User: Which surface of the GpW protein does this nanobody cover?

Target sequence: MTIEKLKAQLDALRAARYSGMLTVKAGDKWLTYKSDAELQAALQDLEREIANAEGRRPARRIRVYASKGL

Starting nanobody: QVQLQESGGGLVQPGGSLRLSCAASGRILSIRSVSWFRQAPGKEREFVATAVFALGLTFYADSVQGRFTVSRDNAKNTVYLQMNSLKPEDTAVYYCAIYIQLLDGSKYQYWGQGTQVTVSS

A model of the two together, with the target as the first chain:
């Protein structure tokens, strides 16, 4: 899965969470969480790892964040 | 409080396989995610692979897609990088970066010290 597809997956999971869903599709699998807090923790893990992968792009760290509305 | 033991590197011929391990010891509740990075001499550290275990999602750099696989063994508090069809350009020091939740609920990221992988032509 590319990083752009991973970001699209994150957006889809956030939308499902906003709808109050605890059963969501992640990649090819349906996953059920006990609570919204557990789903949120899982999404935070994904956010963290996307940021880590993007932070490895040389020469554009700080300026890229600023120009993308951070 | 948490100690990491990296292993599984070494010298291998092109086309060969290695499995890198990053084992955590301590008061660990779960391994939440792992990222693998590598750095060849004179080059910048580059992203290799990530797994987010609570979502069952994995992501790989294009250069390793289809050849490398990330996994974990929860009983051993260990994450793995299975490397198949190795090429000379895979020669680098490989680092694991694992995100761990401790028994008290706190969460921290830990970096391994690096494991040399050499693929000789």
């Amino acid at each position: 899965m590319t990083i752009e597809k991973l970001k699209a997956q994150l957006d889809a999971l956030r939308a499902a969470r906003y709808s109050g869903m605890l059963t969501v599709k992640a990649g090819d699998k349906w996953l059920t969480y006990k609570s919204d807090a557990e789903l949120q923790a899982a999404l935070q893990d994904l956010e963290r790892e996307i940021a880590n992968a993007e932070g490895r792009r040389p020469a554009r760290r700080i300026r890229v964040y600023a120009s993308k509305g951070l | 409080q948490v100690q990491l033991q990296e292993s599984g590197g070494g010298l291998v011929q092109p086309g060969g396989s290695l499995r890198l391990s990053c084992a955590a010891s301590g008061r660990i509740l779960s391994i939440r995610s792992v990222s693998w990075f590598r750095q060849a001499p004179g080059k910048e550290r580059e992203f290799v692979a990530t797994a987010v275990f609570a979502l069952g999602l994995t992501f790989y750099a294009d250069s390793v897609q289809g050849r490398f696989t990330v996994s974990r063994d929860n009983a051993k508090n260990t994450v793995y990088l299975q490397m198949n069809s190795l090429k000379p350009e895979d020669t680098a020091v490989y680092y694991c970066a694992i995100y761990i939740q401790l028994l008290d609920g706190s969460k921290y990221q830990y970096w391994g010290q690096g494991t040399q992988v050499t693929v000789s032509s």

Expert: It covers a mostly helical face. The nanobody's CDR2 loop lies across a hydrophobic patch including target Leu6, Leu13, Ala42 and Leu46, while CDR1 and CDR3 meet the charged target residues Asp45, Arg48 and Glu49. All structures and outcomes here are computed, not measured. Numbering is sequential along each chain rather than by an antibody scheme.

User: The first trial puts Ser33Asn, Ser35Gly and Leu55Tyr into the nanobody. What happens?

Expert: It ranks far lower than the starting design. Both serines originally hydrogen-bond to target Glu49, and binder Leu55 nestles among target Leu13, Ala26, Ala42 and Leu46. Tyrosine may be too bulky there, but the variant cannot be placed reliably, and any of the replacements could be responsible.

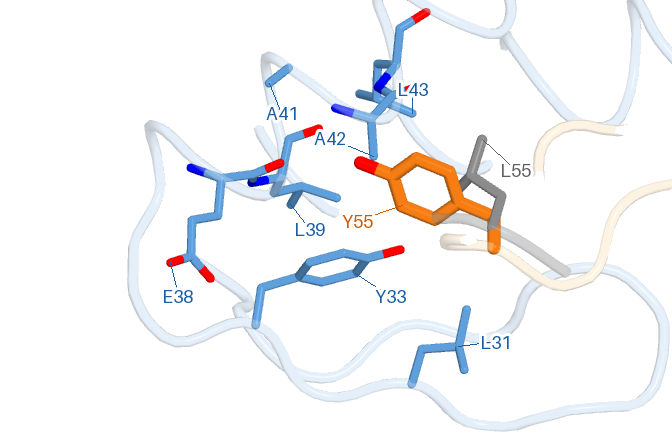
Leu55Tyr is overlaid near target Leu31, Tyr33 and Ala42, with the old side chain gray, the new one orange and target residues blue. These views use one predicted model apiece and draw its polar contacts as dashes; the discussion ignores those that don't recur across predictions.

User: What about Ser35Met, Phe59Val and Tyr99Leu?

Expert: These are expected to hurt badly. In the start, binder Phe59 covers target Met1, Ile3 and Leu6, and binder Tyr99 leans on target Arg48. Both rings go, as does the serine hydroxyl that bonds to target Glu49, which may explain why no dependable complex emerges.

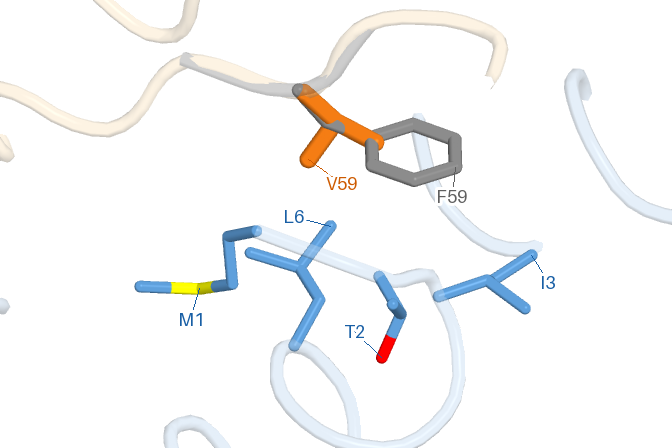
Phe59Val is overlaid beside target Met1, Ile3 and Leu6.

User: And Arg32Trp, Leu57Met and Tyr99Phe?

Expert: The variant comes out far behind in the prediction, with its position uncertain. Tryptophan cannot reproduce the salt bridge from binder Arg32 to target Asp45, a plausible cost. However, the side chains facing target Ala26, Leu46 and Arg48 change too.

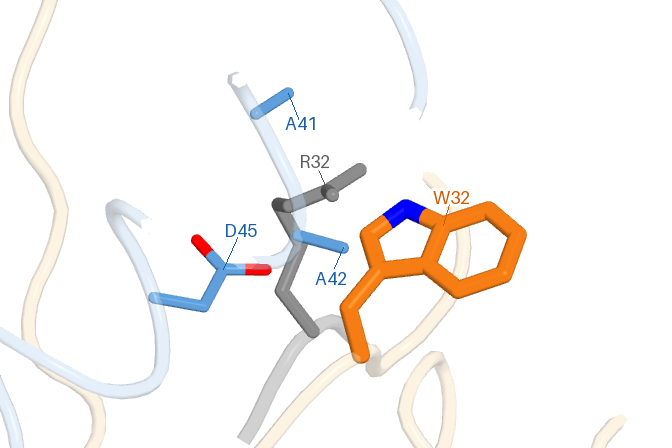
Arg32Trp is overlaid near target Ala41, Ala42 and Asp45.

User: How do Thr50Ser, Val52Ser and Tyr99Asn fare?

Expert: They are predicted to weaken binding greatly. Binder Thr50 rests against target Glu49, and binder Val52 against target Asp45, Leu46 and Glu49. Serines offer less nonpolar surface, and asparagine removes the ring beside target Arg48. Poorer packing is a reasonable guess, though the new contacts are unresolved.

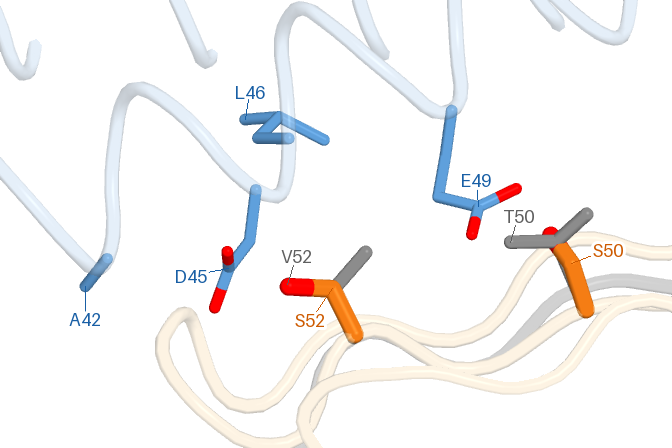
Val52Ser and Thr50Ser are overlaid near target Asp45, Leu46 and Glu49.

User: What do Val34Met, Thr58Leu and Tyr99Ala do?

Expert: This combination ranks much lower and yields no trustworthy arrangement. Binder Val34 and Thr58 only graze target Glu49 and Met1, respectively. Suspicion therefore falls on losing the tyrosine against target Arg48, although the other replacements might disturb the nanobody's own structure.

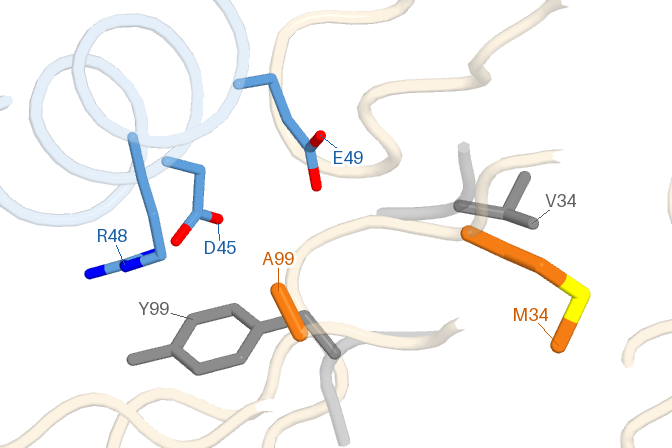
Tyr99Ala and Val34Met are overlaid near target Asp45, Arg48 and Glu49.

User: What about Thr50Ile, Leu55Trp and Leu57Asp?

Expert: A large loss of binding is predicted, and the binding mode is unclear. Both original leucines touch target Ala26 and Leu46. Tryptophan may crowd that patch, aspartate would be costly to bury there, and isoleucine removes a hydroxyl beside target Glu49.

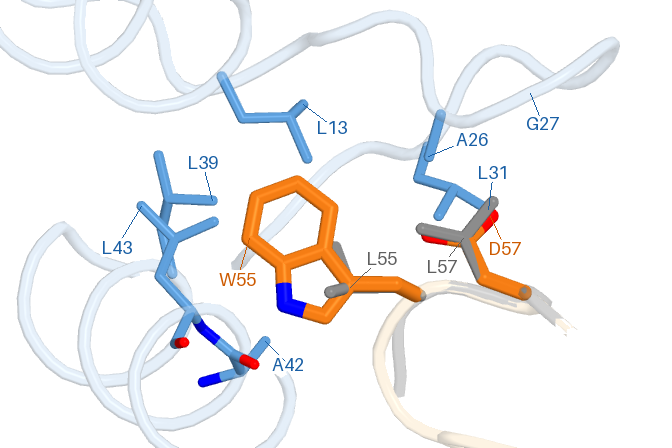
Leu55Trp and Leu57Asp are overlaid near target Leu13, Ala26 and Ala42.

User: And Tyr99Gly by itself?

Expert: It ranks far lower, with no convincing fit to the target. This isolates binder Tyr99 as important. Glycine leaves nothing to lie against the long side chain of target Arg48, and it may also loosen CDR3.

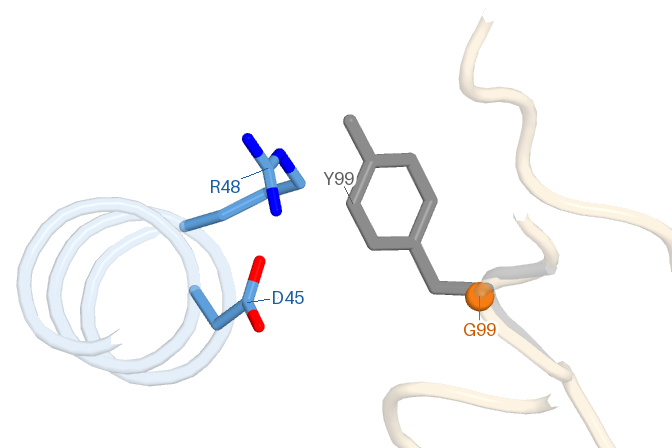
Tyr99Gly is overlaid beside target Asp45 and Arg48.

User: How about Ala54Phe, Thr58Val and Tyr99Glu?

Expert: Together they are expected to hurt severely. Binder Ala54 touches target Ala42 and makes a backbone hydrogen bond to target Tyr33, while binder Thr58 merely brushes target Met1. The variant's contacts are uncertain, and losing binder Tyr99 could suffice to explain the drop, so this says little about phenylalanine.

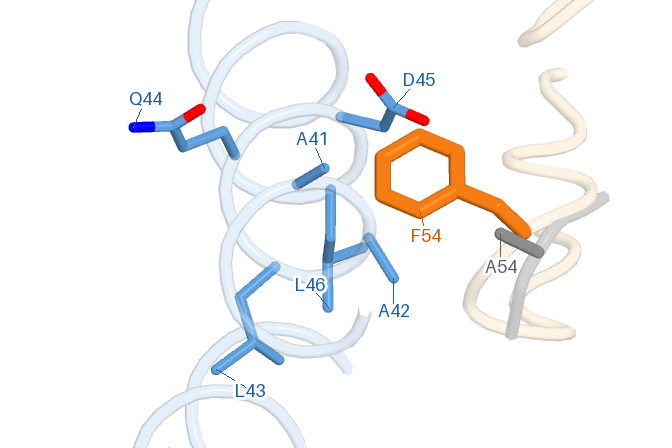
Ala54Phe is overlaid near target Ala41, Ala42 and Asp45.

User: What comes of Val52Phe, Leu55Gly and Phe59Leu?

Expert: They fall far behind in the prediction, leaving the start as the running best. No reliable structure shows why. Phenylalanine might crowd the target helix around Leu46, glycine gives up the side chain reaching target Leu13, and leucine replaces the ring over target Met1 and Leu6.

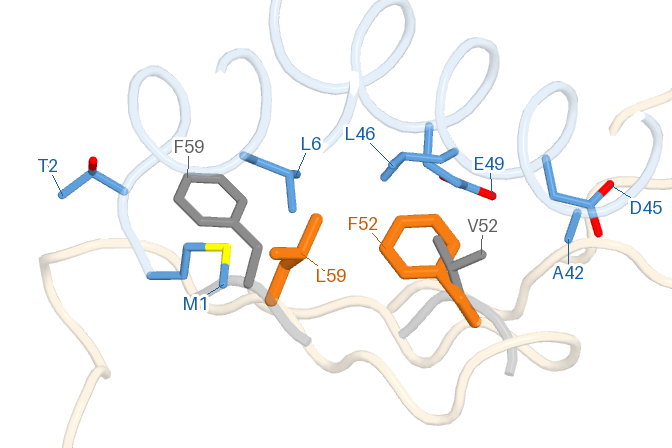
Phe59Leu and Val52Phe are overlaid near target Met1, Leu6, Leu46 and Glu49.

User: What does Gln109Tyr do?

Expert: It ranks about level and is not kept. The CDR3 glutamine only skims target Glu49 and Asn52, whereas tyrosine hydrogen-bonds to both and lies against target Arg48 and Glu49. The added contacts bring no evident gain, and the structure does not explain why.

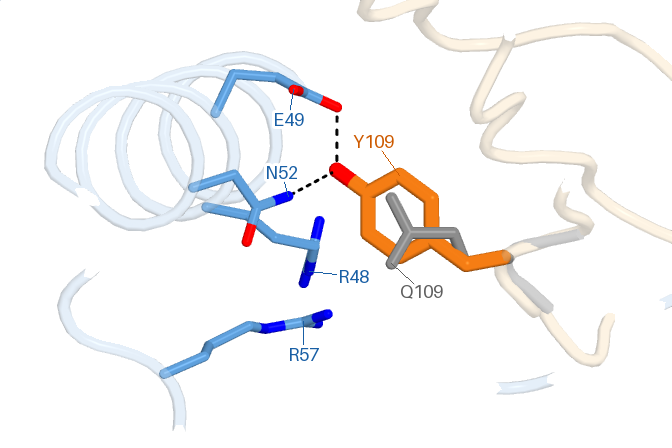
Gln109Tyr is shown with target Arg48, Glu49 and Asn52.

User: And Gly56Glu?

Expert: This is predicted to strengthen binding and becomes the running best. The CDR2 glycine has no lasting contact with the target. Glutamate reaches a target strand, resting against Lys29 and Leu31 and forming a salt bridge with that lysine. The added surface and complementary charge probably account for the gain.

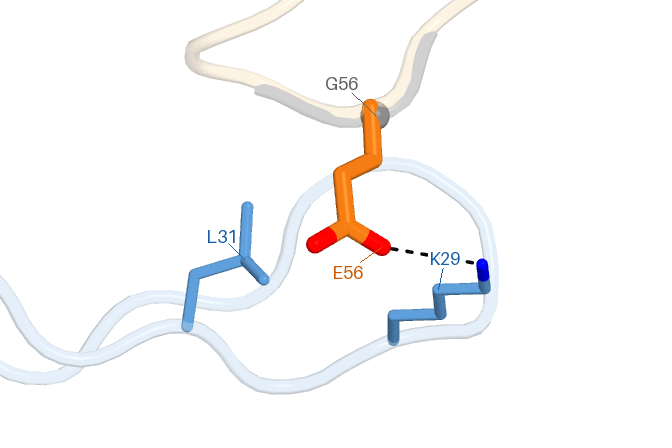
Gly56Glu is shown with target Lys29 and Leu31.

User: On that design, what about Ser33Thr, Val52Leu and Phe59Tyr?

Expert: They come out far ahead in the prediction, and all are carried forward. Binder residue 33 trades its hydrogen bond to target Glu49 for contact with target Asp45. Binder Leu52 meets target Asp45, Leu46 and Glu49 as valine does, perhaps more snugly. Binder Tyr59 stays on target Met1 and Leu6 and adds hydrogen bonds to target Glu49 and Arg56.

The nanobody also shifts: its framework residues Phe37 and Phe47 move onto target Arg56, and its Ser35 lets go of target Glu49. No single replacement can take the credit.

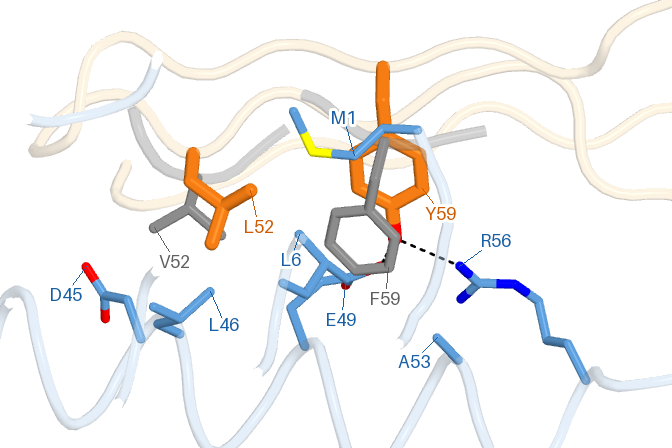
Phe59Tyr and Val52Leu are shown with target Met1, Leu6, Leu46, Glu49 and Arg56.

User: How does Arg32Asn fare?

Expert: It ranks far below the running best, and its placement becomes unreliable. Binder Arg32 lies along target Asp45 and pairs with its charge. Asparagine is shorter and neutral, so losing that reach and salt bridge is the likely cause.

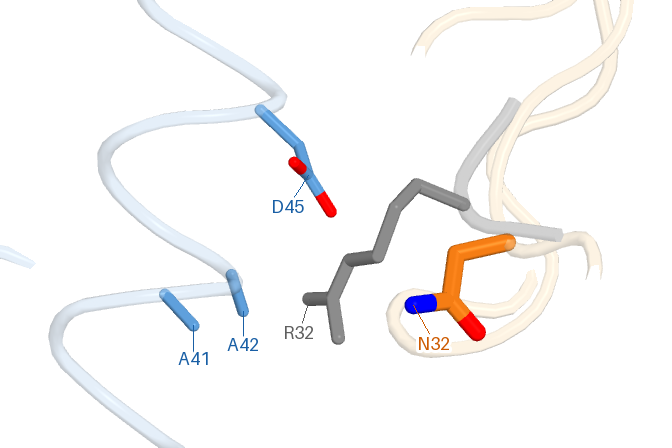
Arg32Asn is overlaid near target Ala41, Ala42 and Asp45.

User: What about Ala54Leu, Ser106Arg and Gln109Glu?

Expert: These are expected to help, giving a new running best. Binder Leu54 keeps the backbone hydrogen bond to target Tyr33 and covers target Ala41 as well as Ala42. Binder Gln109, by now hydrogen-bonded to target Arg48, gives way to a glutamate that forms a salt bridge with it. Binder residue 106 makes no consistent contact before or after.

Elsewhere, binder Arg32 and Glu56 gain backbone hydrogen bonds with target Ala41 and Lys29, respectively, while binder Leu52 leaves target Asp45. The wider packing and the charge pair may both contribute, but this trial cannot separate them.

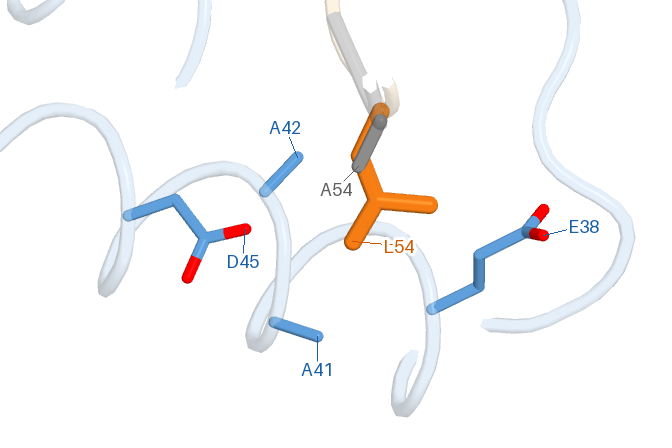
Ala54Leu is shown with target Glu38, Ala41, Ala42 and Asp45.

User: And Leu55Pro, Tyr59Leu and Glu109Asp?

Expert: Binding is predicted to weaken sharply. The nanobody moves, and its residue 55 leaves target Leu13, Ala42 and Leu46 for Gln9. Binder residue 59 loses target Met1, Leu6 and Glu49, touching Thr2 instead. Aspartate preserves the salt bridge to target Arg48, so the lost hydrophobic contacts look the likelier cause.

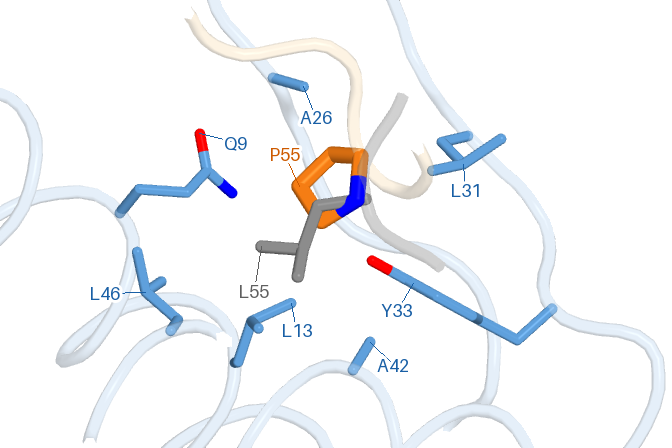
Leu55Pro is shown with target Gln9, Leu13, Ala42 and Leu46.

User: What does Tyr59Phe do alone?

Expert: The ranking is essentially unchanged, so tyrosine stays. Phenylalanine retains target Leu6 but loses target Met1 and Glu49. Binder Thr50 also loses a hydrogen bond to target Glu49, while binder Leu57 picks up target Gln9. The tyrosine hydroxyl thus seems dispensable in this design.

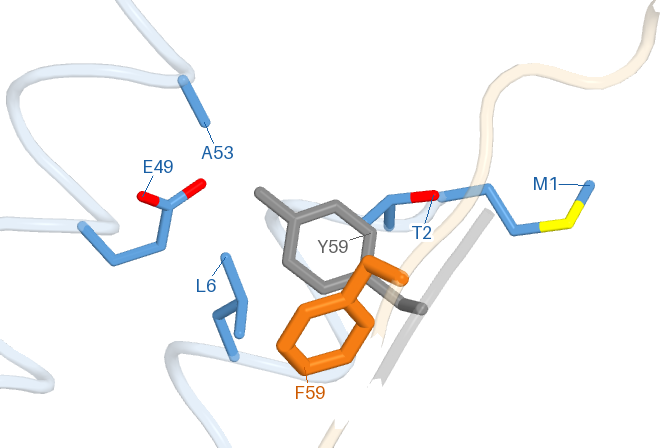
Tyr59Phe is shown with target Met1, Leu6 and Glu49.

User: How about Thr50Tyr, Leu55Ala and Tyr99Trp?

Expert: The variant ranks much lower and is dropped. Binder Tyr50 preserves the hydrogen bond to target Glu49, and binder Trp99 still leans on target Arg48. Binder Ala55 keeps target Leu46 and gains a backbone hydrogen bond to target Gln9, but loses target Leu13 and Ala42. The nanobody also shifts, with its Glu56 and Tyr59 no longer resting on target Lys29 and Leu6. An underfilled hydrophobic patch may be responsible, though the larger rings could also force the move.

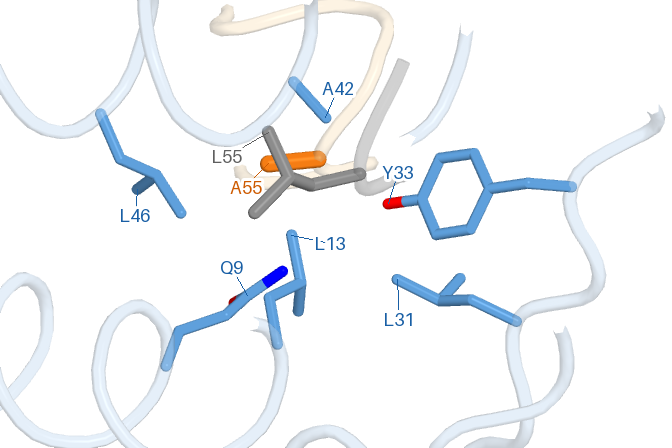
Leu55Ala is shown with target Gln9, Leu13, Ala42 and Leu46.

User: Which design is best overall?

Expert: The one carrying Ser33Thr, Val52Leu, Ala54Leu, Gly56Glu, Phe59Tyr, Ser106Arg and Gln109Glu. It ranks far higher than the start, and its interface is predicted with confidence.

Final nanobody: QVQLQESGGGLVQPGGSLRLSCAASGRILSIRTVSWFRQAPGKEREFVATALFLLELTYYADSVQGRFTVSRDNAKNTVYLQMNSLKPEDTAVYYCAIYIQLLDGRKYEYWGQGTQVTVSS

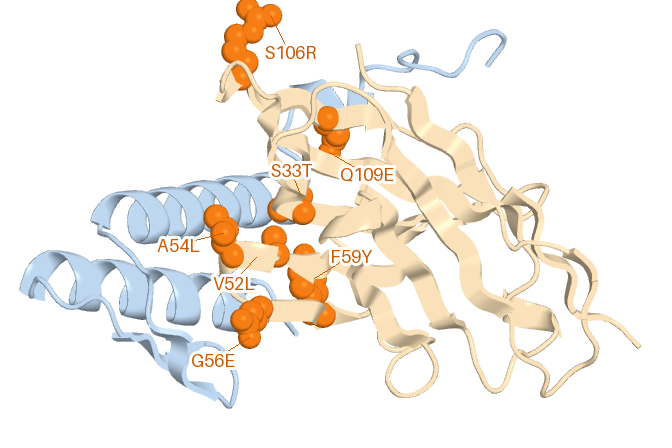
The whole final complex shows the target in pale blue, the binder in pale orange and side chains that differ from the start as orange spheres.

User: What does this target want from a binder?

Expert: The predictions favor a hydrophobic CDR2 bordered by complementary charges. The clearest evidence, from single replacements, supports binder Arg32 against target Asp45, binder Glu56 against target Lys29, and binder Tyr99 along target Arg48.

Combined replacements suggest, less firmly, leucines at binder positions 52, 54 and 55 to cover target Leu13, Ala41, Ala42 and Leu46, and an acidic side chain at binder position 109 facing target Arg48. The favored design also sets binder Thr33 and Thr50 against target Asp45 and Glu49. Binder position 59 appears to prefer an aromatic ring over target Leu6, with tyrosine and phenylalanine about equal.

The predictions argue against giving up binder Arg32 or Tyr99. Every variant replacing binder Leu55, whether with something larger or smaller, also ranks far lower, although always alongside other replacements.